The binder covers a mostly helical surface of its target, phage tail assembly chaperone protein E (also called 41 or 14). Nonpolar and aromatic side chains line this surface, with aspartates, a loop and a short stretch of strand around them. The binder, an 82-residue miniprotein, meets it with its first two helices and the loop between them.

Target sequence: MAFRLSKTRTFTATVHVGEESFVATFRALPDAQLSEFDAPGAETQKSFLRRVIAGLDGLLDDQDLPLGFSRELLEDLLDYSDLRVAMLGAYHTGFYRAKAGN

Starting binder: NKLKEVYKKVLSDQAKIFQENKPTRSMIKMFINLFVDFFKEFLNDDEEEYLDAYKSFRKYLKEYGDKELLKEFDDLIDKVKN

Nothing here is measured in a lab: the structures are predicted, and each effect is judged by how the model rates the interface. Swaps always refer to the binder, and each candidate is built on, and compared with, the best design so far.

What does F31Q do in the binder's second helix?

Result: The predicted effect is neutral. The phenylalanine rests against target H92, whereas glutamine only grazes it, so an aromatic ring seems dispensable here.

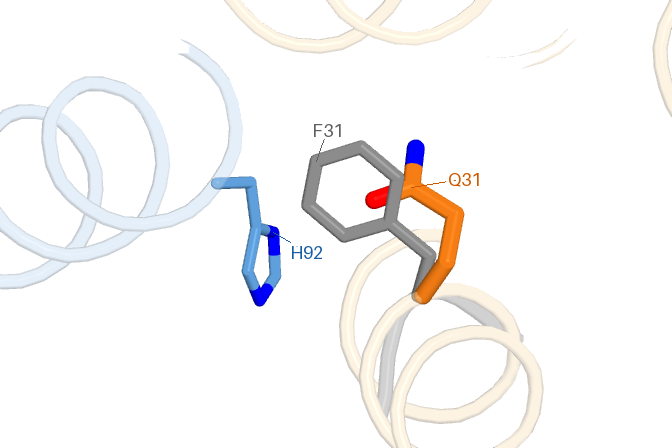
F31Q beside target H92, with the old side chain gray, the new one orange and target residues blue. The close-ups each come from a single predicted structure, whose polar contacts are dashed; some don't hold up in repeat predictions, and the text doesn't count them.

What about F31L at the same position?

Result: The model sees little difference. Leucine keeps the nonpolar contact with target H92, and the starting design stays in place.

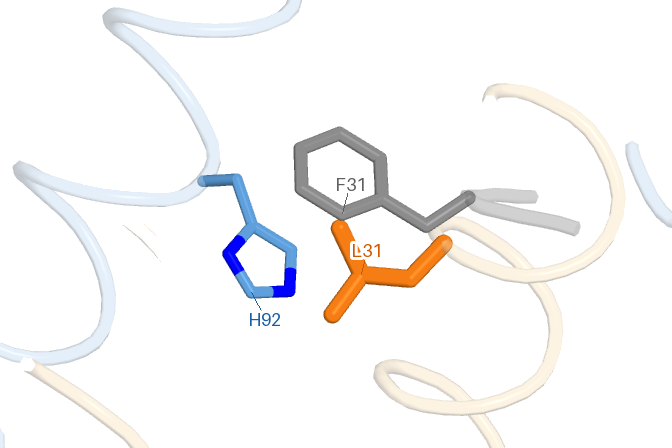
F31L beside target H92.

How does L3Q/Y7F/F31L fare?

Result: This candidate is predicted to bind more weakly. Glutamine 3 keeps target D82 but loses S81, while phenylalanine 7 reaches both as well as V85. Binder V6 loses target V85 and A86. Since F31L alone is neutral, the first-helix swaps are the likelier cause.

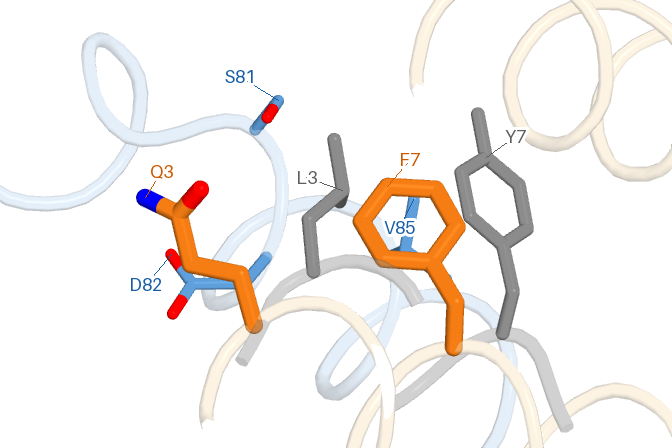
L3Q and Y7F near target S81, D82 and V85.

What happens with K22F, in the binder's connecting loop?

Result: Predicted binding is about the same. Neither side chain makes lasting contact with the target, so the added ring has no partner there.

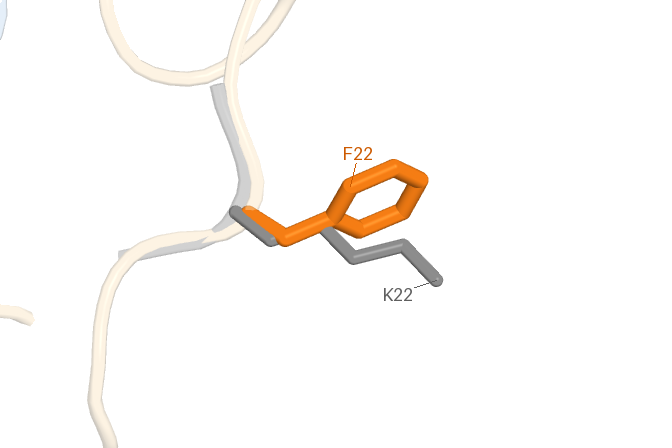
K22F, with no target residue close enough to draw.

Does K2R/K29V change anything?

Result: The candidate is level by the score. Arginine 2 stays against target V17 and adds a salt bridge to D82, while valine 29 touches target D38 as the lysine does. The new charge pair brings no net gain in this combination.

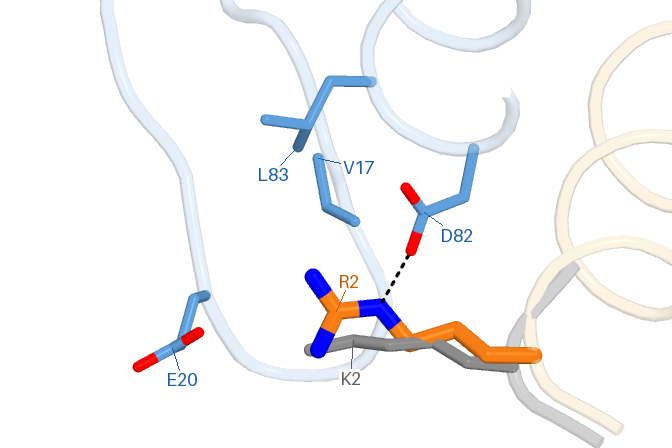
K2R with target V17, E20, D82 and L83.

How does the second helix take L34W?

Result: The swap is predicted to destabilize the complex. Leucine touches target V85, whereas tryptophan lies against F48 and L88. Binder K2 also loses target V17, so the bulky ring may be shifting how the binder sits.

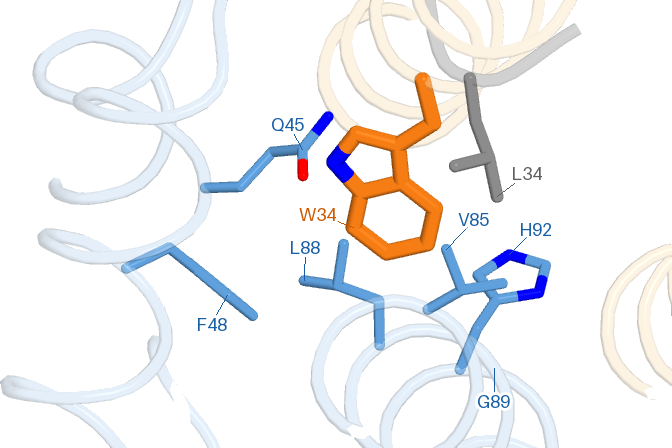
L34W among target F48, V85, L88 and H92.

What comes of L3F/F31D?

Result: The predicted effect is negative. Phenylalanine 3 adds target V85 to its contacts with S81 and D82. Aspartate 31 hydrogen-bonds to target H92, but binder Q14 loses its contact with that histidine. Neither swap can be blamed separately.

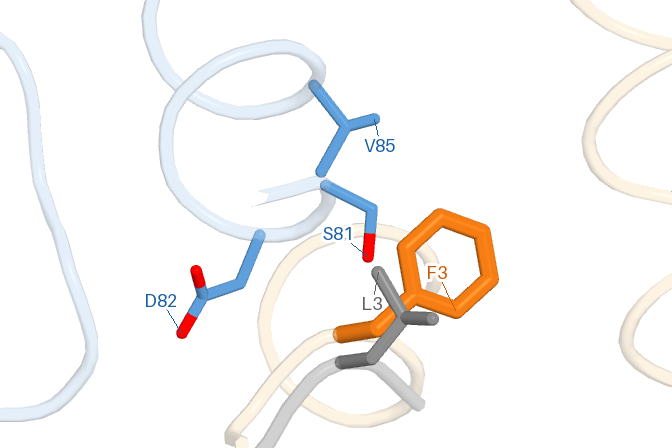
L3F against target S81, D82 and V85.

And Y7R/I17H/L34V?

Result: This candidate is far less likely to bind, by the model. The original residues 7 and 34 touch target V85, and I17 touches target T93 and Y96. The model cannot place the new binder reliably, so lost nonpolar packing is only a plausible explanation.

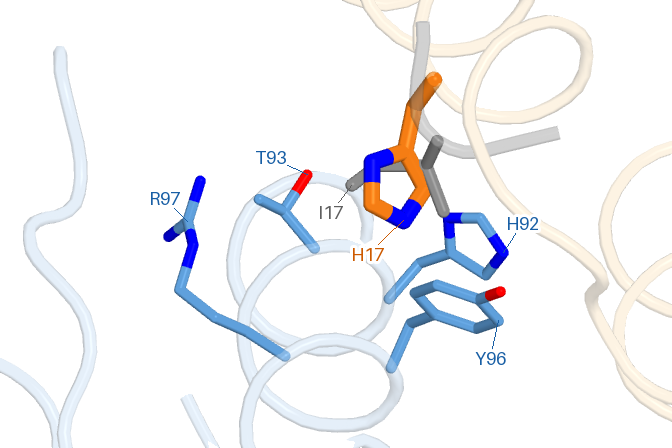
I17H near target H92, T93, Y96 and R97.

What do the three aromatic swaps V6F/N21F/K29Y do?

Result: Weaker binding is predicted. Phenylalanine 6 trades target V17 for D82, phenylalanine 21 adds A100 to Y96, and tyrosine 29 extends from D38 to A39 and P40. Meanwhile binder K2 and L3 lose their target contacts, suggesting that the start of the first helix is displaced.

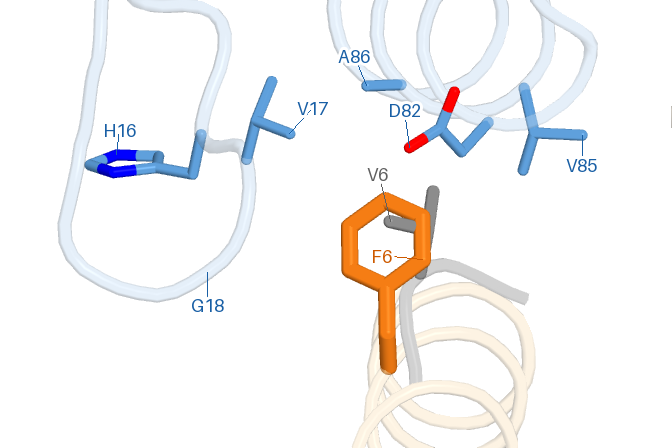
V6F among target V17, D82, V85 and A86.

What follows from S26P, near the start of the second helix?

Result: The swap is predicted to stabilize the complex, and it is carried forward. Serine touches target L34, and proline touches both L34 and D31. Further along, binder N33 hydrogen-bonds to the side chain of target D38 instead of its backbone, and binder D37 meets target P40. Proline often suits a helix's first turn and may steady this one.

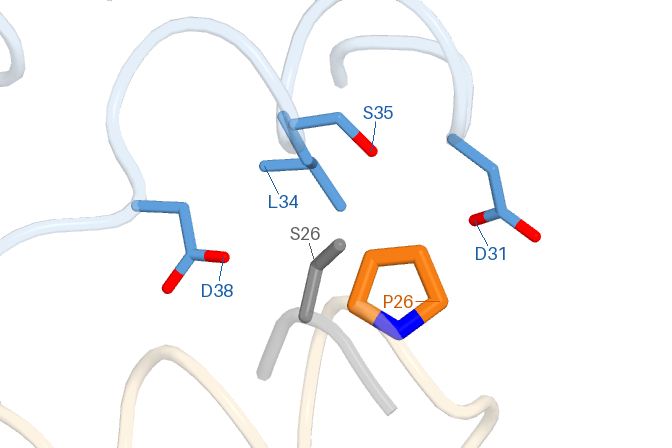
S26P beside target D31, L34, S35 and D38.

Building on that design, how does P23L/D37K fare?

Result: It is inferior by the score. Leucine 23 reaches target H92 and Y96, where proline only brushes Y96. Lysine 37, however, gives up the aspartate's contact with target P40 and its hydrogen bonds to Q45 and the G41 backbone. It also brings a positive charge near target R84, making it the likelier culprit.

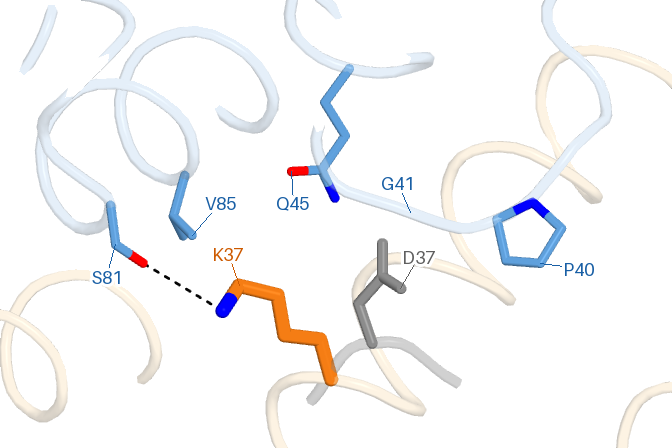
D37K near target P40, G41 and Q45.

What about another charge reversal, E72K, in the fourth helix?

Result: Predicted binding is essentially unchanged. Lysine forms a salt bridge with target D38, where glutamate has no consistent contact. Such an outlying pair may have to compete with water.

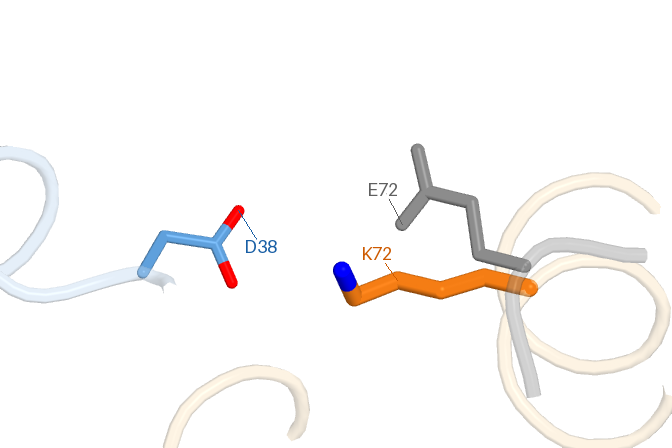
E72K and target D38.

What is the effect of I17T/T24S?

Result: The candidate is predicted to bind more tightly and becomes the best design so far. Threonine 17 keeps the isoleucine's contact with target Y96. Serine 24 turns a simple contact with target D31 into a hydrogen bond, a natural pairing of hydroxyl and carboxylate. That may help, although neither swap is tested alone.

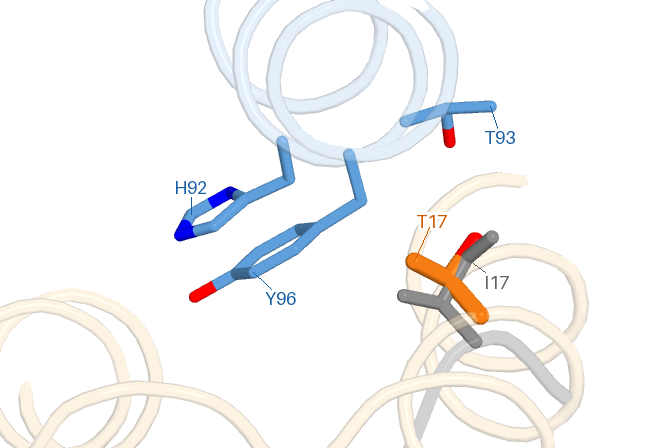
I17T beside target H92, T93 and Y96.

Where does K2Y/V6L/L34T lead?

Result: The predicted effect is strongly negative. Tyrosine 2 sits closer to target V17 and D82 than lysine does, and hydrogen-bonds to D82. Leucine 6 loses target A86, and threonine 34, like the leucine it replaces, makes only glancing contacts. Binder L3 and V10 lose target S81 and G89 respectively, so the first helix may fit less snugly.

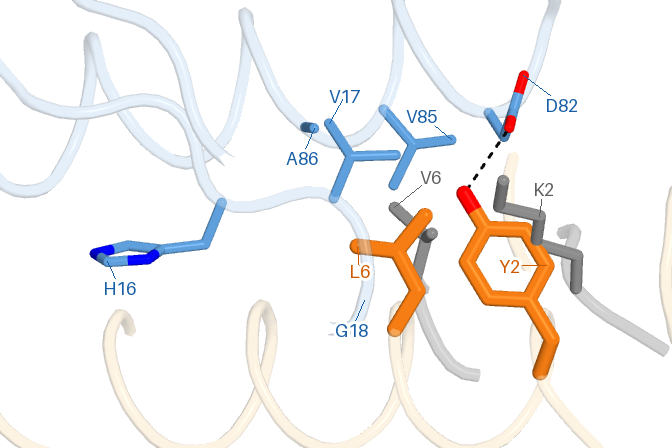
V6L and K2Y near target V17, D82, V85 and A86.

Does K8R/E72K make a difference?

Result: The model finds it about as likely to bind. Position 8 stays clear of the target with either side chain. Lysine 72 replaces a like-charge encounter with target D38 by a salt bridge, again without a predicted benefit.

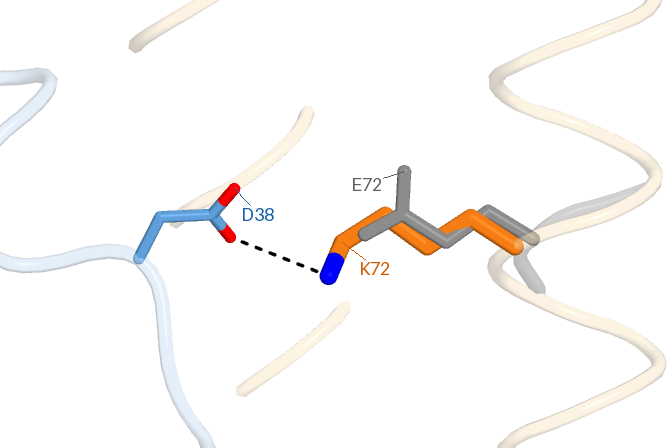
E72K next to target D38.

How does N21A/L34F compare?

Result: It is less likely to bind, by the model. Alanine 21 still touches target Y96, and phenylalanine 34 presses on target V85 and L88, which leucine only skims. Yet binder V6, V10 and K29 lose target D82, V85 and D38 respectively. As with tryptophan, a ring at 34 may disturb packing elsewhere.

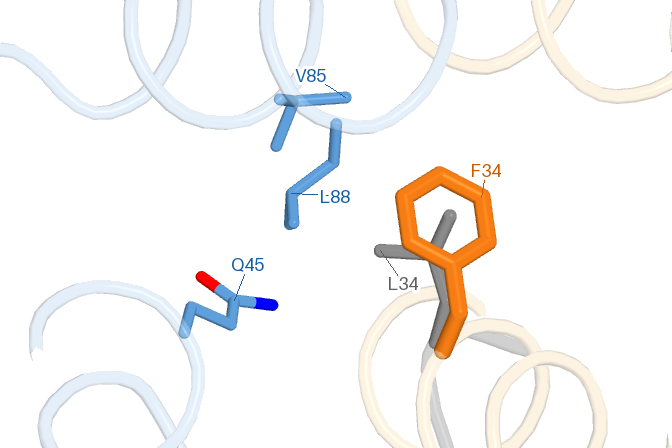
L34F with target Q45, V85 and L88.

What does L43K do in a binder loop?

Result: The predicted effect is negligible, consistent with neither residue making regular contact with the target.

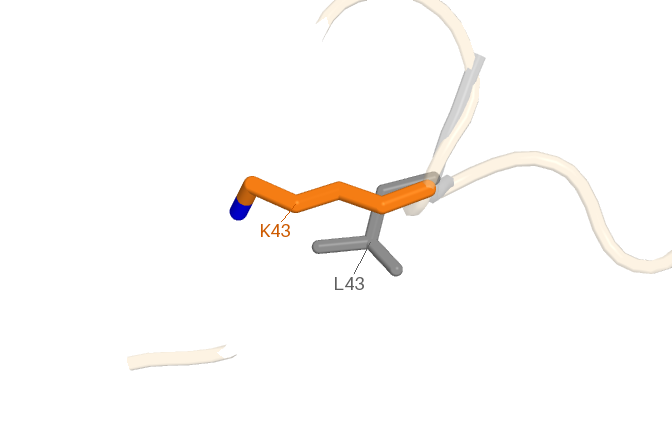
L43K, with no target residue near enough to show.

What happens with K2L/Y7W/F31S?

Result: This candidate is superior by the score, and all three swaps are kept. Leucine 2 settles against target V17, which lysine only brushes, and tryptophan 7 covers target V85 as tyrosine does. Serine 31 replaces a faint contact with target H92 by a hydrogen bond. Binder V6 and F18 gain target V17 and Y96 respectively. Nonpolar cover and polar pairing could both contribute, and no single swap can take the credit.

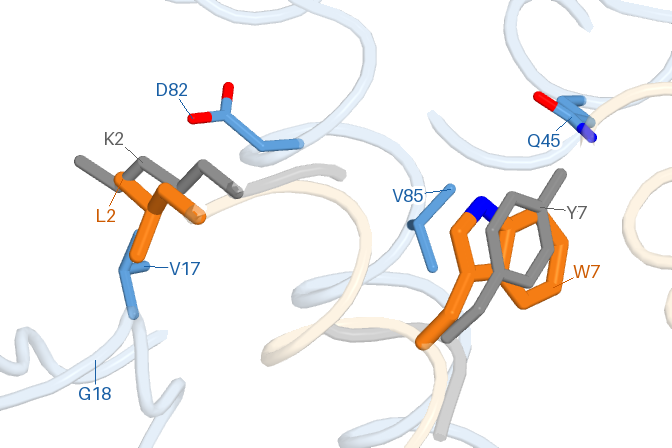
K2L and Y7W near target V17, D82 and V85.

What does M27P/E72K do?

Result: The pair is predicted to destabilize the complex greatly, and no dependable bound arrangement emerges. Methionine 27 lies against target H92, F95 and Y96, and glutamate 72 is near target D38. Because E72K is neutral in earlier designs, M27P is the probable cause. Proline cannot match methionine's reach, and directly after binder P26 it may distort the helix.

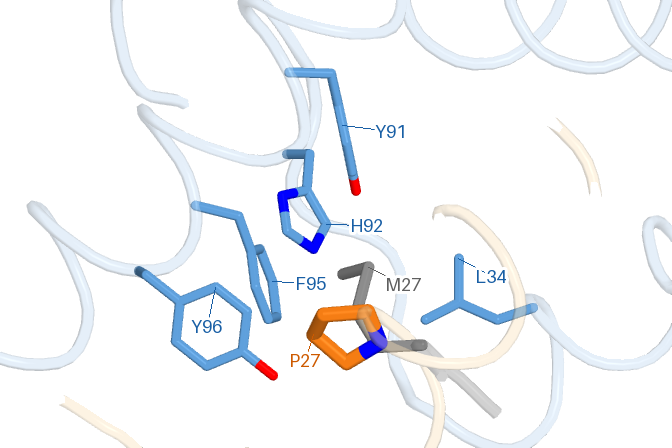
M27P among target L34, Y91, H92, F95 and Y96.

The best design overall carries K2L/Y7W/I17T/T24S/S26P/F31S. It is far superior to the start by the score, and the model is confident in its interface.

Final binder: NLLKEVWKKVLSDQAKTFQENKPSRPMIKMSINLFVDFFKEFLNDDEEEYLDAYKSFRKYLKEYGDKELLKEFDDLIDKVKN

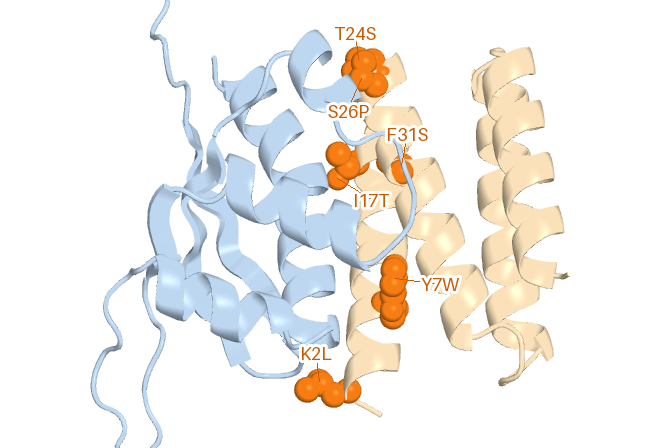
The whole final complex, with the target pale blue, the binder pale orange and side chains that differ from the start as orange spheres.

The predictions favor a binder that covers two nonpolar patches. Against target V17, V85, A86 and G89 and their neighbours, they favor leucines at binder positions 2 and 3, compact valines at 6 and 10, and an aromatic ring at 7. Against target H92, F95 and Y96, they favor a long, flexible methionine at 27, with binder T17, F18, N21 and P23 gathered around Y96. Proline suits position 26, against target D31 and L34, and binder M30 reaches target F48.

Around these patches, the favored design uses small polar side chains for hydrogen bonds: binder S24 to target D31, S31 and Q14 to target H92, N33 to target D38, and D37 to target G41 and Q45. Several of these preferences rest on combined swaps or on residues never varied.

The predictions argue against tryptophan at binder position 34 and, less directly, against other replacements of that leucine, larger side chains at 6, changes at 3, proline at 27 and a positive charge at 37. Added salt bridges from positions 2 or 72, and swaps away from the interface, bring no predicted gain in the candidates tried.